The target is a Fis family transcriptional regulator from Burkholderia, and the sequence used here may represent one domain of it. Its binding site is a mostly helical surface near the start of the chain, together with an adjoining loop.

Target sequence: MLLPLPAAVAQTASLQNHLALETLRHGYGASTQVSFLFRAVFLTYLLRDRVKDCCGIETFRNAEAALYRCTRRAADDGVWLLPEADIHDLMLILAVHDRQLASVPTHAHDAARATVLRYATGNEPSPIPQADANIPAPGG

Starting sequence of the 72-residue minibinder: MLRERLRREFREALREVFDYLKKNGNPERAEAIFDFLDGIYEKALKNPETSDEDLEEFTEKFVRIMRRFLRR

Folding the sequences together gives this model.
Amino acid sequence: MLLPLPAAVAQTASLQNHLALETLRHGYGASTQVSFLFRAVFLTYLLRDRVKDCCGIETFRNAEAALYRCTRRAADDGVWLLPEADIHDLMLILAVHDRQLASVPTHAHDAARATVLRYATGNEPSPIPQADANIPAPGG
Amino acid sequence: MLRERLRREFREALREVFDYLKKNGNPERAEAIFDFLDGIYEKALKNPETSDEDLEEFTEKFVRIMRRFLRR
């Protein structure tokens, strides 16, 4: 029961995540790319204890806030862009997630994915603890 | 000319990813991923504010990411 994801599955998820970030970095994205990155951030957080040297909580909070700002900016001017200042923490998270995709057992990924889906479709707040519970829900 | 070459370079790399995923994964998921990535690139091509230089840089980085995936 310690089998990781099949290589093709792990590599596909990694590809989608890194391409979503690059697409938003250039302003060519839409809400879909932001949604992929929210999912990646949440999955990385939920699996944080399954790999060594995971990011600290502030990296996750910064990444989540950056994605909310991206959504709010797009609502104001129609451009889905992550400015360069917001890229670093997302890159760190995607690097950690790549290690999780390569090493974490399939059942743990399945459980984390189910949890993310429950948050996405339910009334539960973000799985990442907030310093201020008044932060609005994402617009997208 | 330039945009046609860049689109061909993108489609070649995308085809390599598609073939890999079809052979080594789920064919239905491979088709969905192909359509998704192709859609992103077409959106960049259709954006009237995209300069040739921006498109070339984007194409290079996108292709590099896709080919890194193939090298594991």
């Amino acid at each position: 029961m310690l089998l990781p994801l099949p290589a093709a599955v792990a590599q596909t998820a990694s590809l989608q995540n890194h391409l979503a970030l690059e697409t938003l970095r250039h302003g060519y994205g839409a809400s879909t790319q932001v949604s992929f990155l929210f999912r990646a951030v949440f999955l990385t957080y939920l699996l944080r204890d399954r790999v060594k040297d995971c990011c600290g909580i502030e990296t996750f909070r910064n990444a989540e806030a950056a994605l909310y700002r991206c959504t709010r900016r797009a609502a104001d001017d129609g451009v889905w862009l992550l400015p360069e200042a917001d890229i670093h923490d997302l890159m760190l998270i995607l690097a950690v997630h790549d290690r999780q995709l390569a090493s974490v057992p399939t059942h743990a990924h399945d459980a984390a994915r189910a949890t993310v889906l429950r948050y996405a479709t339910g009334n539960e707040p973000s799985p990442i603890p907030q310093a201020d519970a008044n932060i609005p829900a994402p617009g997208g | 000319m330039l945009r046609e070459r860049l689109r061909r370079e993108f489609r070649e790399a995308l085809r390599e990813v598609f073939d890999y995923l079809k052979k080594n994964g789920n064919p239905e998921r491979a088709e969905a991923i192909f359509d998704f990535l192709d859609g992103i690139y077409e959106k960049a091509l259709k954006n009237p504010e995209t300069s040739d230089e921006d498109l070339e840089e984007f194409t290079e980085k996108f292709v590099r990411i896709m080919r890194r995936f193939l090298r594991r």

The site mixes nonpolar target residues (Ala8, Leu15, Leu19) with polar and charged ones, including Gln11, Thr12, His18, Glu22, Thr23, Arg25 and His26, while the loop contributes Tyr28. All structures and binding effects described here are computed predictions, not measurements. Each step makes one substitution in the binder and compares it with the reference, the best design up to that point.

## Step 1: p.Phe69Lys

With p.Phe69Lys, predicted binding is reduced. In the starting design, Phe69 on binder helix 3 rests against target Gln11 and Leu15. The lysine variant cannot be placed reliably on the target, possibly because a flexible, charged side chain is a poor partner for Leu15. Phe69 stays.

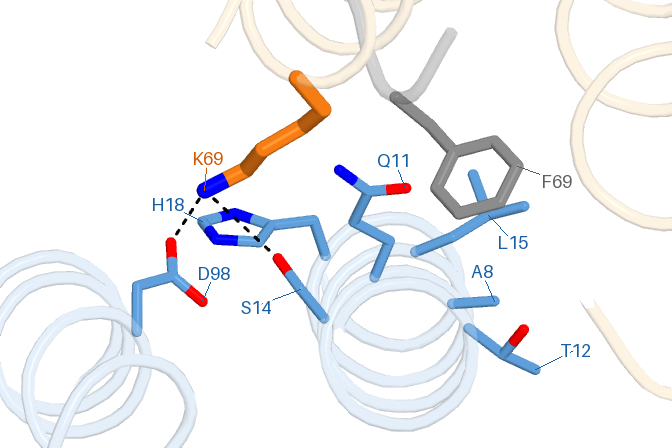
Close-up of p.Phe69Lys near target Gln11, Leu15 and His18, with the old side chain in gray, the new one in orange and target residues in blue. Throughout, dashed lines are the polar contacts of just the one model drawn; some don't hold up in repeat predictions, and the text doesn't count them.

## Step 2: p.Glu57Phe

Predicted binding is essentially unchanged by p.Glu57Phe. Glu57 on binder helix 3 only grazes target His26, whereas phenylalanine packs against it. Elsewhere, binder Arg29 meets target Thr12, but binder Phe36 leaves target Thr32 and binder Lys43 loses its hydrogen bond to the backbone of target Gly29. These gains and losses may cancel, and the substitution is not kept.

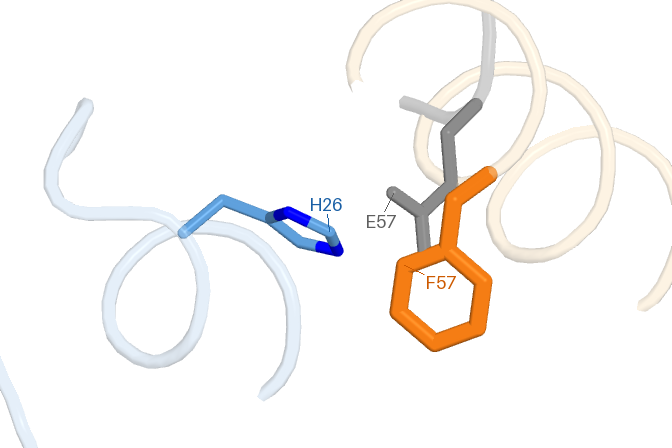
The p.Glu57Phe substitution beside target His26.

## Step 3: p.Phe69Tyr

The p.Phe69Tyr variant comes out behind in the prediction. Tyrosine adds a hydroxyl to the ring that contacts target Gln11 and Leu15, and the resulting complex is uncertain. The extra length or polarity may be hard to accommodate, and the reference keeps phenylalanine.

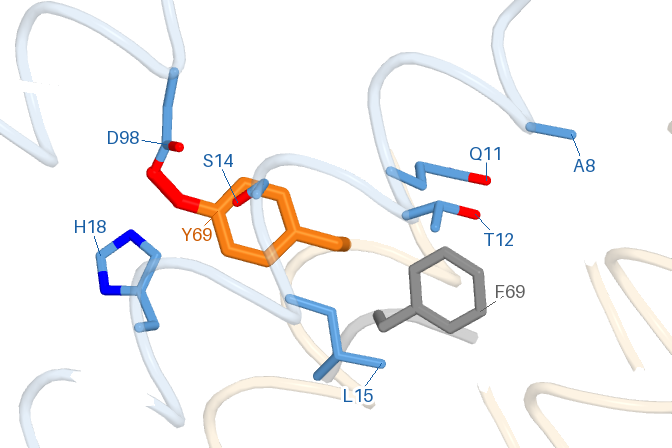
The p.Phe69Tyr substitution with target Gln11, Ser14, Leu15 and His18.

## Step 4: p.Asn24Phe

On binder helix 1, p.Asn24Phe reduces predicted binding. Asn24 makes only marginal contact with target Ala8, and no dependable bound arrangement emerges with phenylalanine. A rigid aromatic ring may be too bulky for this space, and the substitution is dropped.

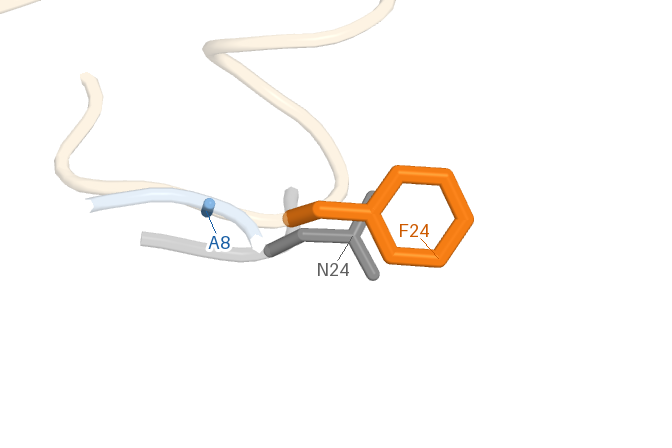
The p.Asn24Phe substitution next to target Ala8.

## Step 5: p.Ile65Val

Predicted binding is reduced with p.Ile65Val. Ile65 on binder helix 3 sits against target His18, Leu19 and Glu22. Valine is similarly branched but one carbon smaller, so it may fill this space less well, although the variant's position is too uncertain to confirm that. Ile65 is retained.

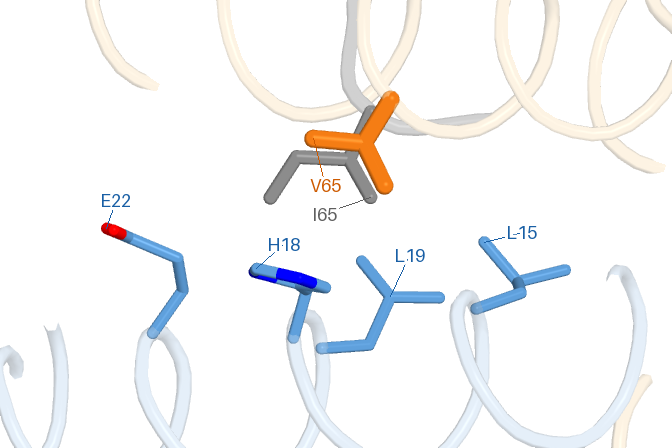
The p.Ile65Val substitution among target Leu15, His18, Leu19 and Glu22.

## Step 6: p.Phe58Asn

The prediction puts p.Phe58Asn behind the reference. Phe58 on binder helix 3 lies against target His26 and Tyr28, both ring-bearing residues. The variant has no well-defined binding mode, plausibly because small, polar asparagine cannot supply the same broad packing surface. Phe58 stays.

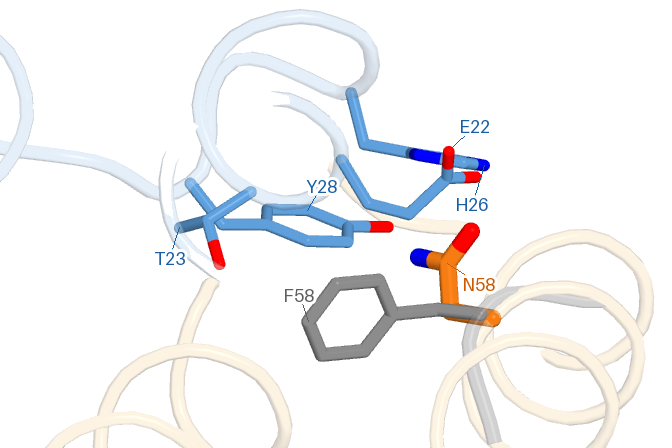
The p.Phe58Asn variant laid onto the reference's pose, with target Glu22, Thr23, His26 and Tyr28.

## Step 7: p.Ile33Tyr

Introducing p.Ile33Tyr reduces predicted binding. Ile33 on binder helix 2 lightly brushes target Thr12 and Gln16. The tyrosine variant yields no trustworthy complex, so contacts do not explain the loss, though crowding is possible. The reference is unchanged.

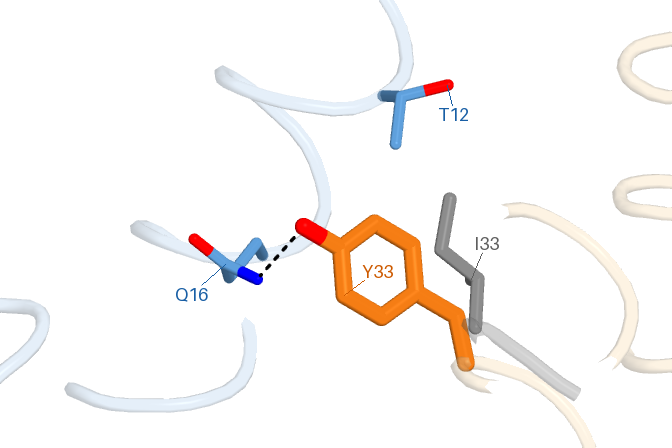
The p.Ile33Tyr substitution near target Thr12 and Gln16.

## Step 8: p.Tyr20His

With p.Tyr20His, the design comes out behind in the prediction. Tyr20 on binder helix 1 contacts target Ala8 and hydrogen-bonds to target Gln11. Histidine can also form hydrogen bonds but may be too short to serve both partners. The variant's placement is uncertain, and it is set aside.

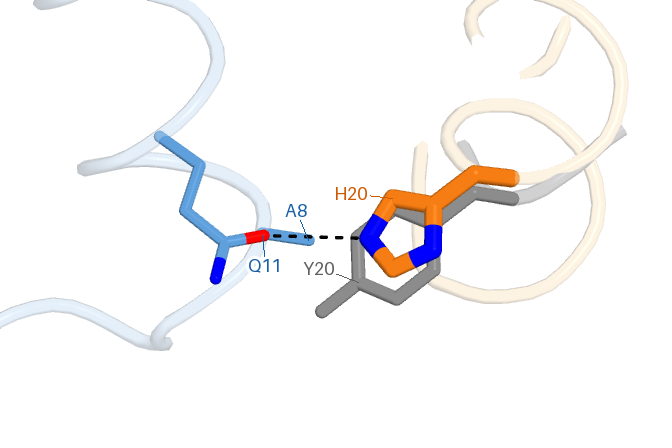
The p.Tyr20His substitution with target Ala8 and Gln11.

## Step 9: p.Tyr20Val

The p.Tyr20Val substitution also reduces predicted binding. Valine has neither tyrosine's reach toward target Ala8 nor a side-chain group that can hydrogen-bond to target Gln11. Its contacts cannot be read reliably, but both replacements suggest that the long phenolic side chain matters in this design. Tyr20 remains.

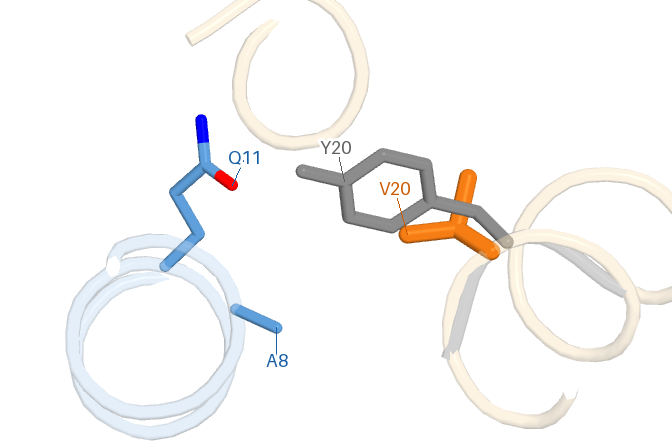
The p.Tyr20Val variant superimposed on the reference's pose, beside target Ala8 and Gln11.

## Step 10: p.Lys61Leu

Predicted binding is reduced by p.Lys61Leu. Lys61 on binder helix 3 lies along target Glu22 and forms a salt bridge with it. Leucine cannot pair with that negative charge, which may be why the variant finds no convincing position on the target. The starting design is still the reference.

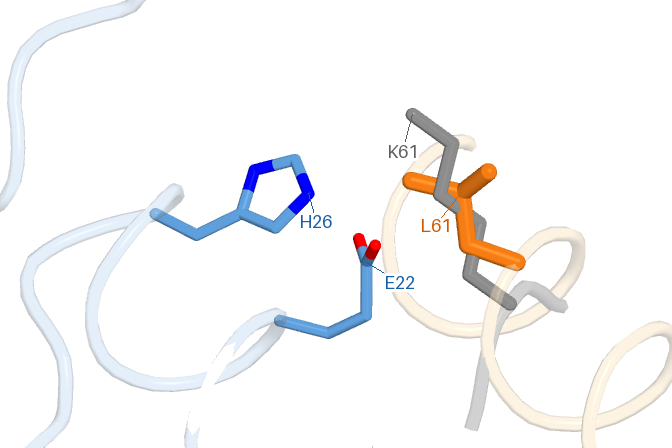
The p.Lys61Leu substitution near target Glu22 and His26.

## Step 11: p.Glu57Asp

With p.Glu57Asp, predicted binding is improved. Where glutamate hardly meets target His26, the shorter aspartate forms a hydrogen bond with it. Aspartate also lies near the like charge of target Glu22, but the better-placed carboxylate may outweigh that repulsion. This variant becomes the reference.

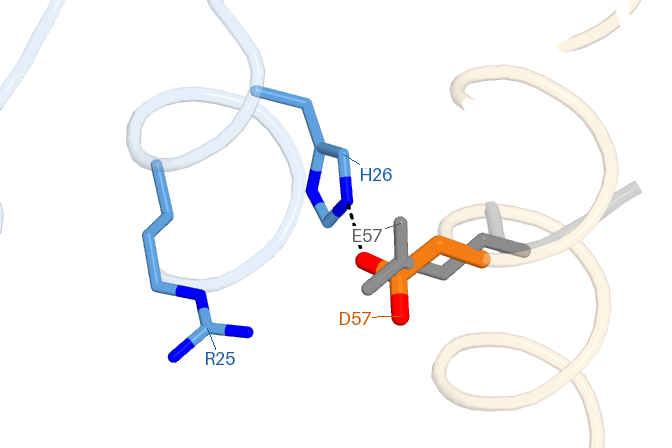
The p.Glu57Asp substitution with target Arg25 and His26.

## Step 12: p.Lys61Arg

The p.Lys61Arg variant comes out far ahead in the prediction. Like lysine in the current reference, arginine rests on target Glu22 and lies near the positive charge of target Arg25, so local contacts do not explain the gain.

Elsewhere, binder Arg29 reaches target Thr12, and binder Phe36 trades the target's own Phe36 for target Thr23 and Gln33. Binder Asp57 loses its hydrogen bond to target His26. Arginine's broader charged group may favor a different seating of the binder. The substitution is carried forward with Asp57.

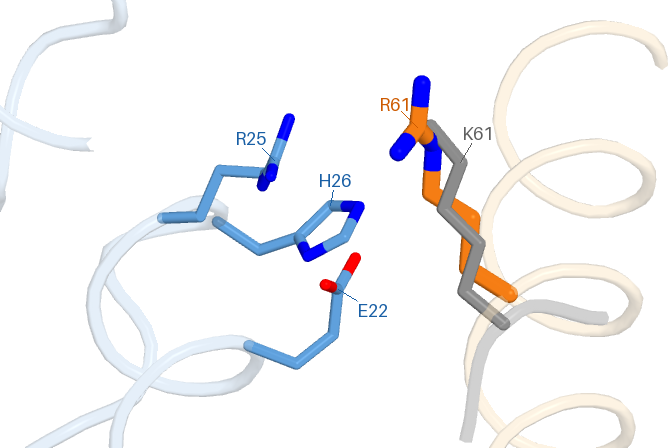
The p.Lys61Arg substitution among target Glu22, Arg25 and His26.

## Step 13: p.Leu37Ala

On binder helix 2, p.Leu37Ala reduces predicted binding. Leu37 packs against target Leu19, which alanine scarcely reaches. Among other shifts, binder Asn47 loses a hydrogen bond to target Tyr28, while binder Ile33 meets target Leu15 and binder Asp57 regains its bond to target His26. The gains apparently do not make up for thinner nonpolar packing, and Leu37 stays.

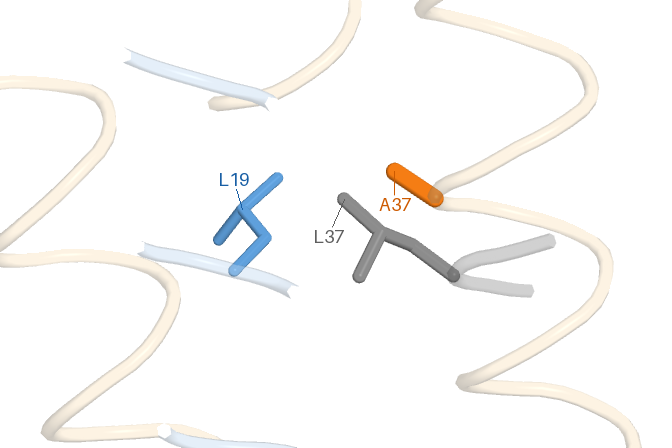
The p.Leu37Ala substitution opposite target Leu19.

## Step 14: p.Phe62Leu

Predicted binding is greatly reduced with p.Phe62Leu. Phe62 on binder helix 3 presses against target Leu19 and Glu22, whereas leucine only skims them. Binder Lys43 and Asn47 also lose their contacts with target Tyr28, although binder Asp57 bonds to target His26 and binder Phe58 meets target Thr23. Nonpolar character alone seems insufficient without the ring's size and shape, and Phe62 is retained.

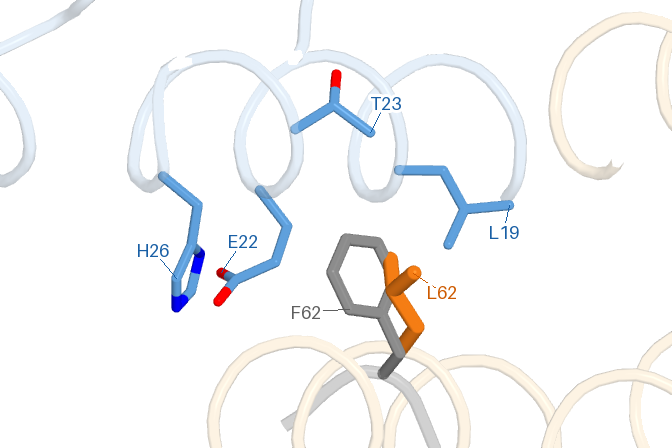
The p.Phe62Leu substitution with target Leu19, Glu22, Thr23 and His26.

## Step 15: p.Phe69Tyr

In the reference carrying Asp57 and Arg61, p.Phe69Tyr comes out far behind in the prediction. Close packing against target Gln11 and Leu15 gives way to glancing contact with target Gln11, Ser14, His18 and Asp98. The hydrogen bond to target Tyr28 passes from binder Asn47 to binder Thr50. The hydroxyl appears to draw the ring away from its nonpolar partner, and the substitution is rejected.

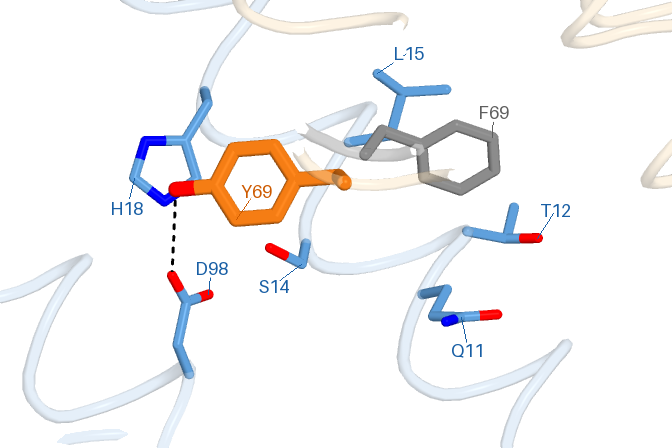
The p.Phe69Tyr substitution near target Gln11, Ser14, Leu15, His18 and Asp98.

## Step 16: p.Asn24Leu

Predicted binding is improved by p.Asn24Leu. Leucine turns asparagine's marginal contact with target Ala8 into direct packing, and binder Arg61 now also rests against target Arg25. Given the result with phenylalanine in step 4, the methyl group of Ala8 seems to suit a moderately sized aliphatic partner better than an aromatic one. Leu24 joins the reference.

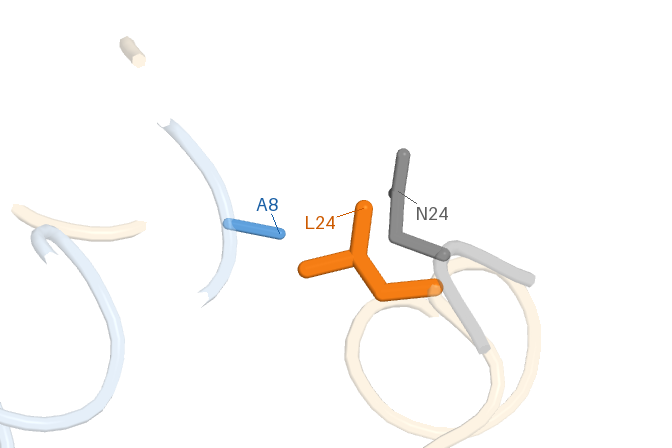
The p.Asn24Leu substitution next to target Ala8.

## Step 17: p.Phe69Tyr

With binder Leu24 in place, p.Phe69Tyr greatly reduces predicted binding. Tyrosine no longer packs against target Gln11, but it contacts target Ser14 and Leu15 and hydrogen-bonds to Ser14 and the Leu15 backbone. Meanwhile, binder Leu21, Ile40 and Arg61 lose their packing with target Thr12, Tyr28 and Arg25, respectively. Satisfying the hydroxyl may come at the expense of fit across the wider interface, and Phe69 stays.

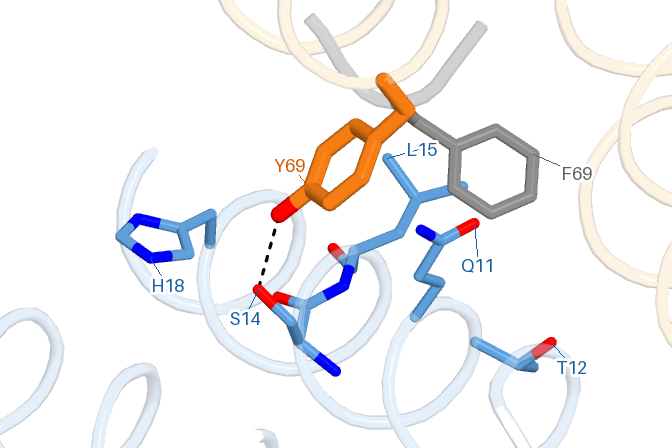
The p.Phe69Tyr substitution among target Gln11, Thr12, Ser14, Leu15 and His18.

## Final design

The best design is the reference from step 16, which carries p.Asn24Leu, p.Glu57Asp and p.Lys61Arg. It comes out far ahead of the starting design in the prediction, and its interface is modelled with confidence.

Final sequence: MLRERLRREFREALREVFDYLKKLGNPERAEAIFDFLDGIYEKALKNPETSDEDLEDFTERFVRIMRRFLRR

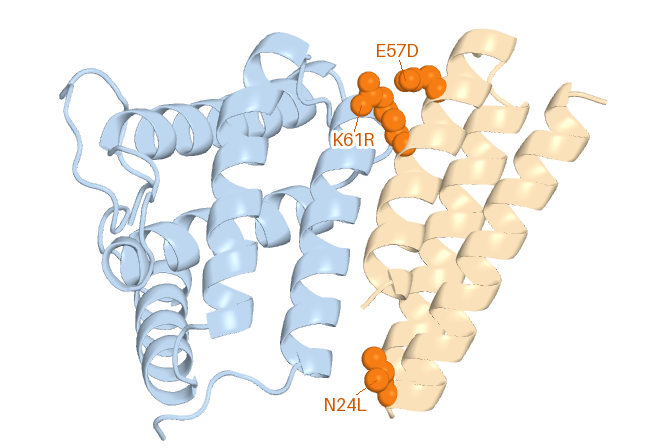
The whole final complex, with the target in pale blue, the binder in pale orange and the side chains that differ from the start as orange spheres.

## What the predictions favor for this target

The predictions favor full-sized nonpolar side chains along the target's Leu15 and Leu19. Binder Leu37, Phe62 and Ile65 converge on Leu19, while binder Phe69 covers Leu15 and Gln11. Toward the target loop, an aromatic residue at binder position 58 suits target His26 and Tyr28. Binder Ile40, Lys43, Ala44 and Asn47 also engage Tyr28, although no substitution tests them.

Around this core, predicted binding benefits from a positive side chain at binder position 61, especially arginine, facing target Glu22. Leucine is favored at position 24, against target Ala8. Aspartate comes out ahead of glutamate at position 57, though its hydrogen bond to target His26 does not persist. Similarly, tyrosine is preferred at position 20 in the starting design but is not among the final interface contacts.

The predictions argue against shrinking the side chains at binder positions 20, 37, 58, 62 and 65, removing the charge at 61, adding aromatic bulk at 24 or 33, and placing a charge or hydroxyl at 69. They favor preserving close packing across the site over gaining hydrogen bonds at its expense.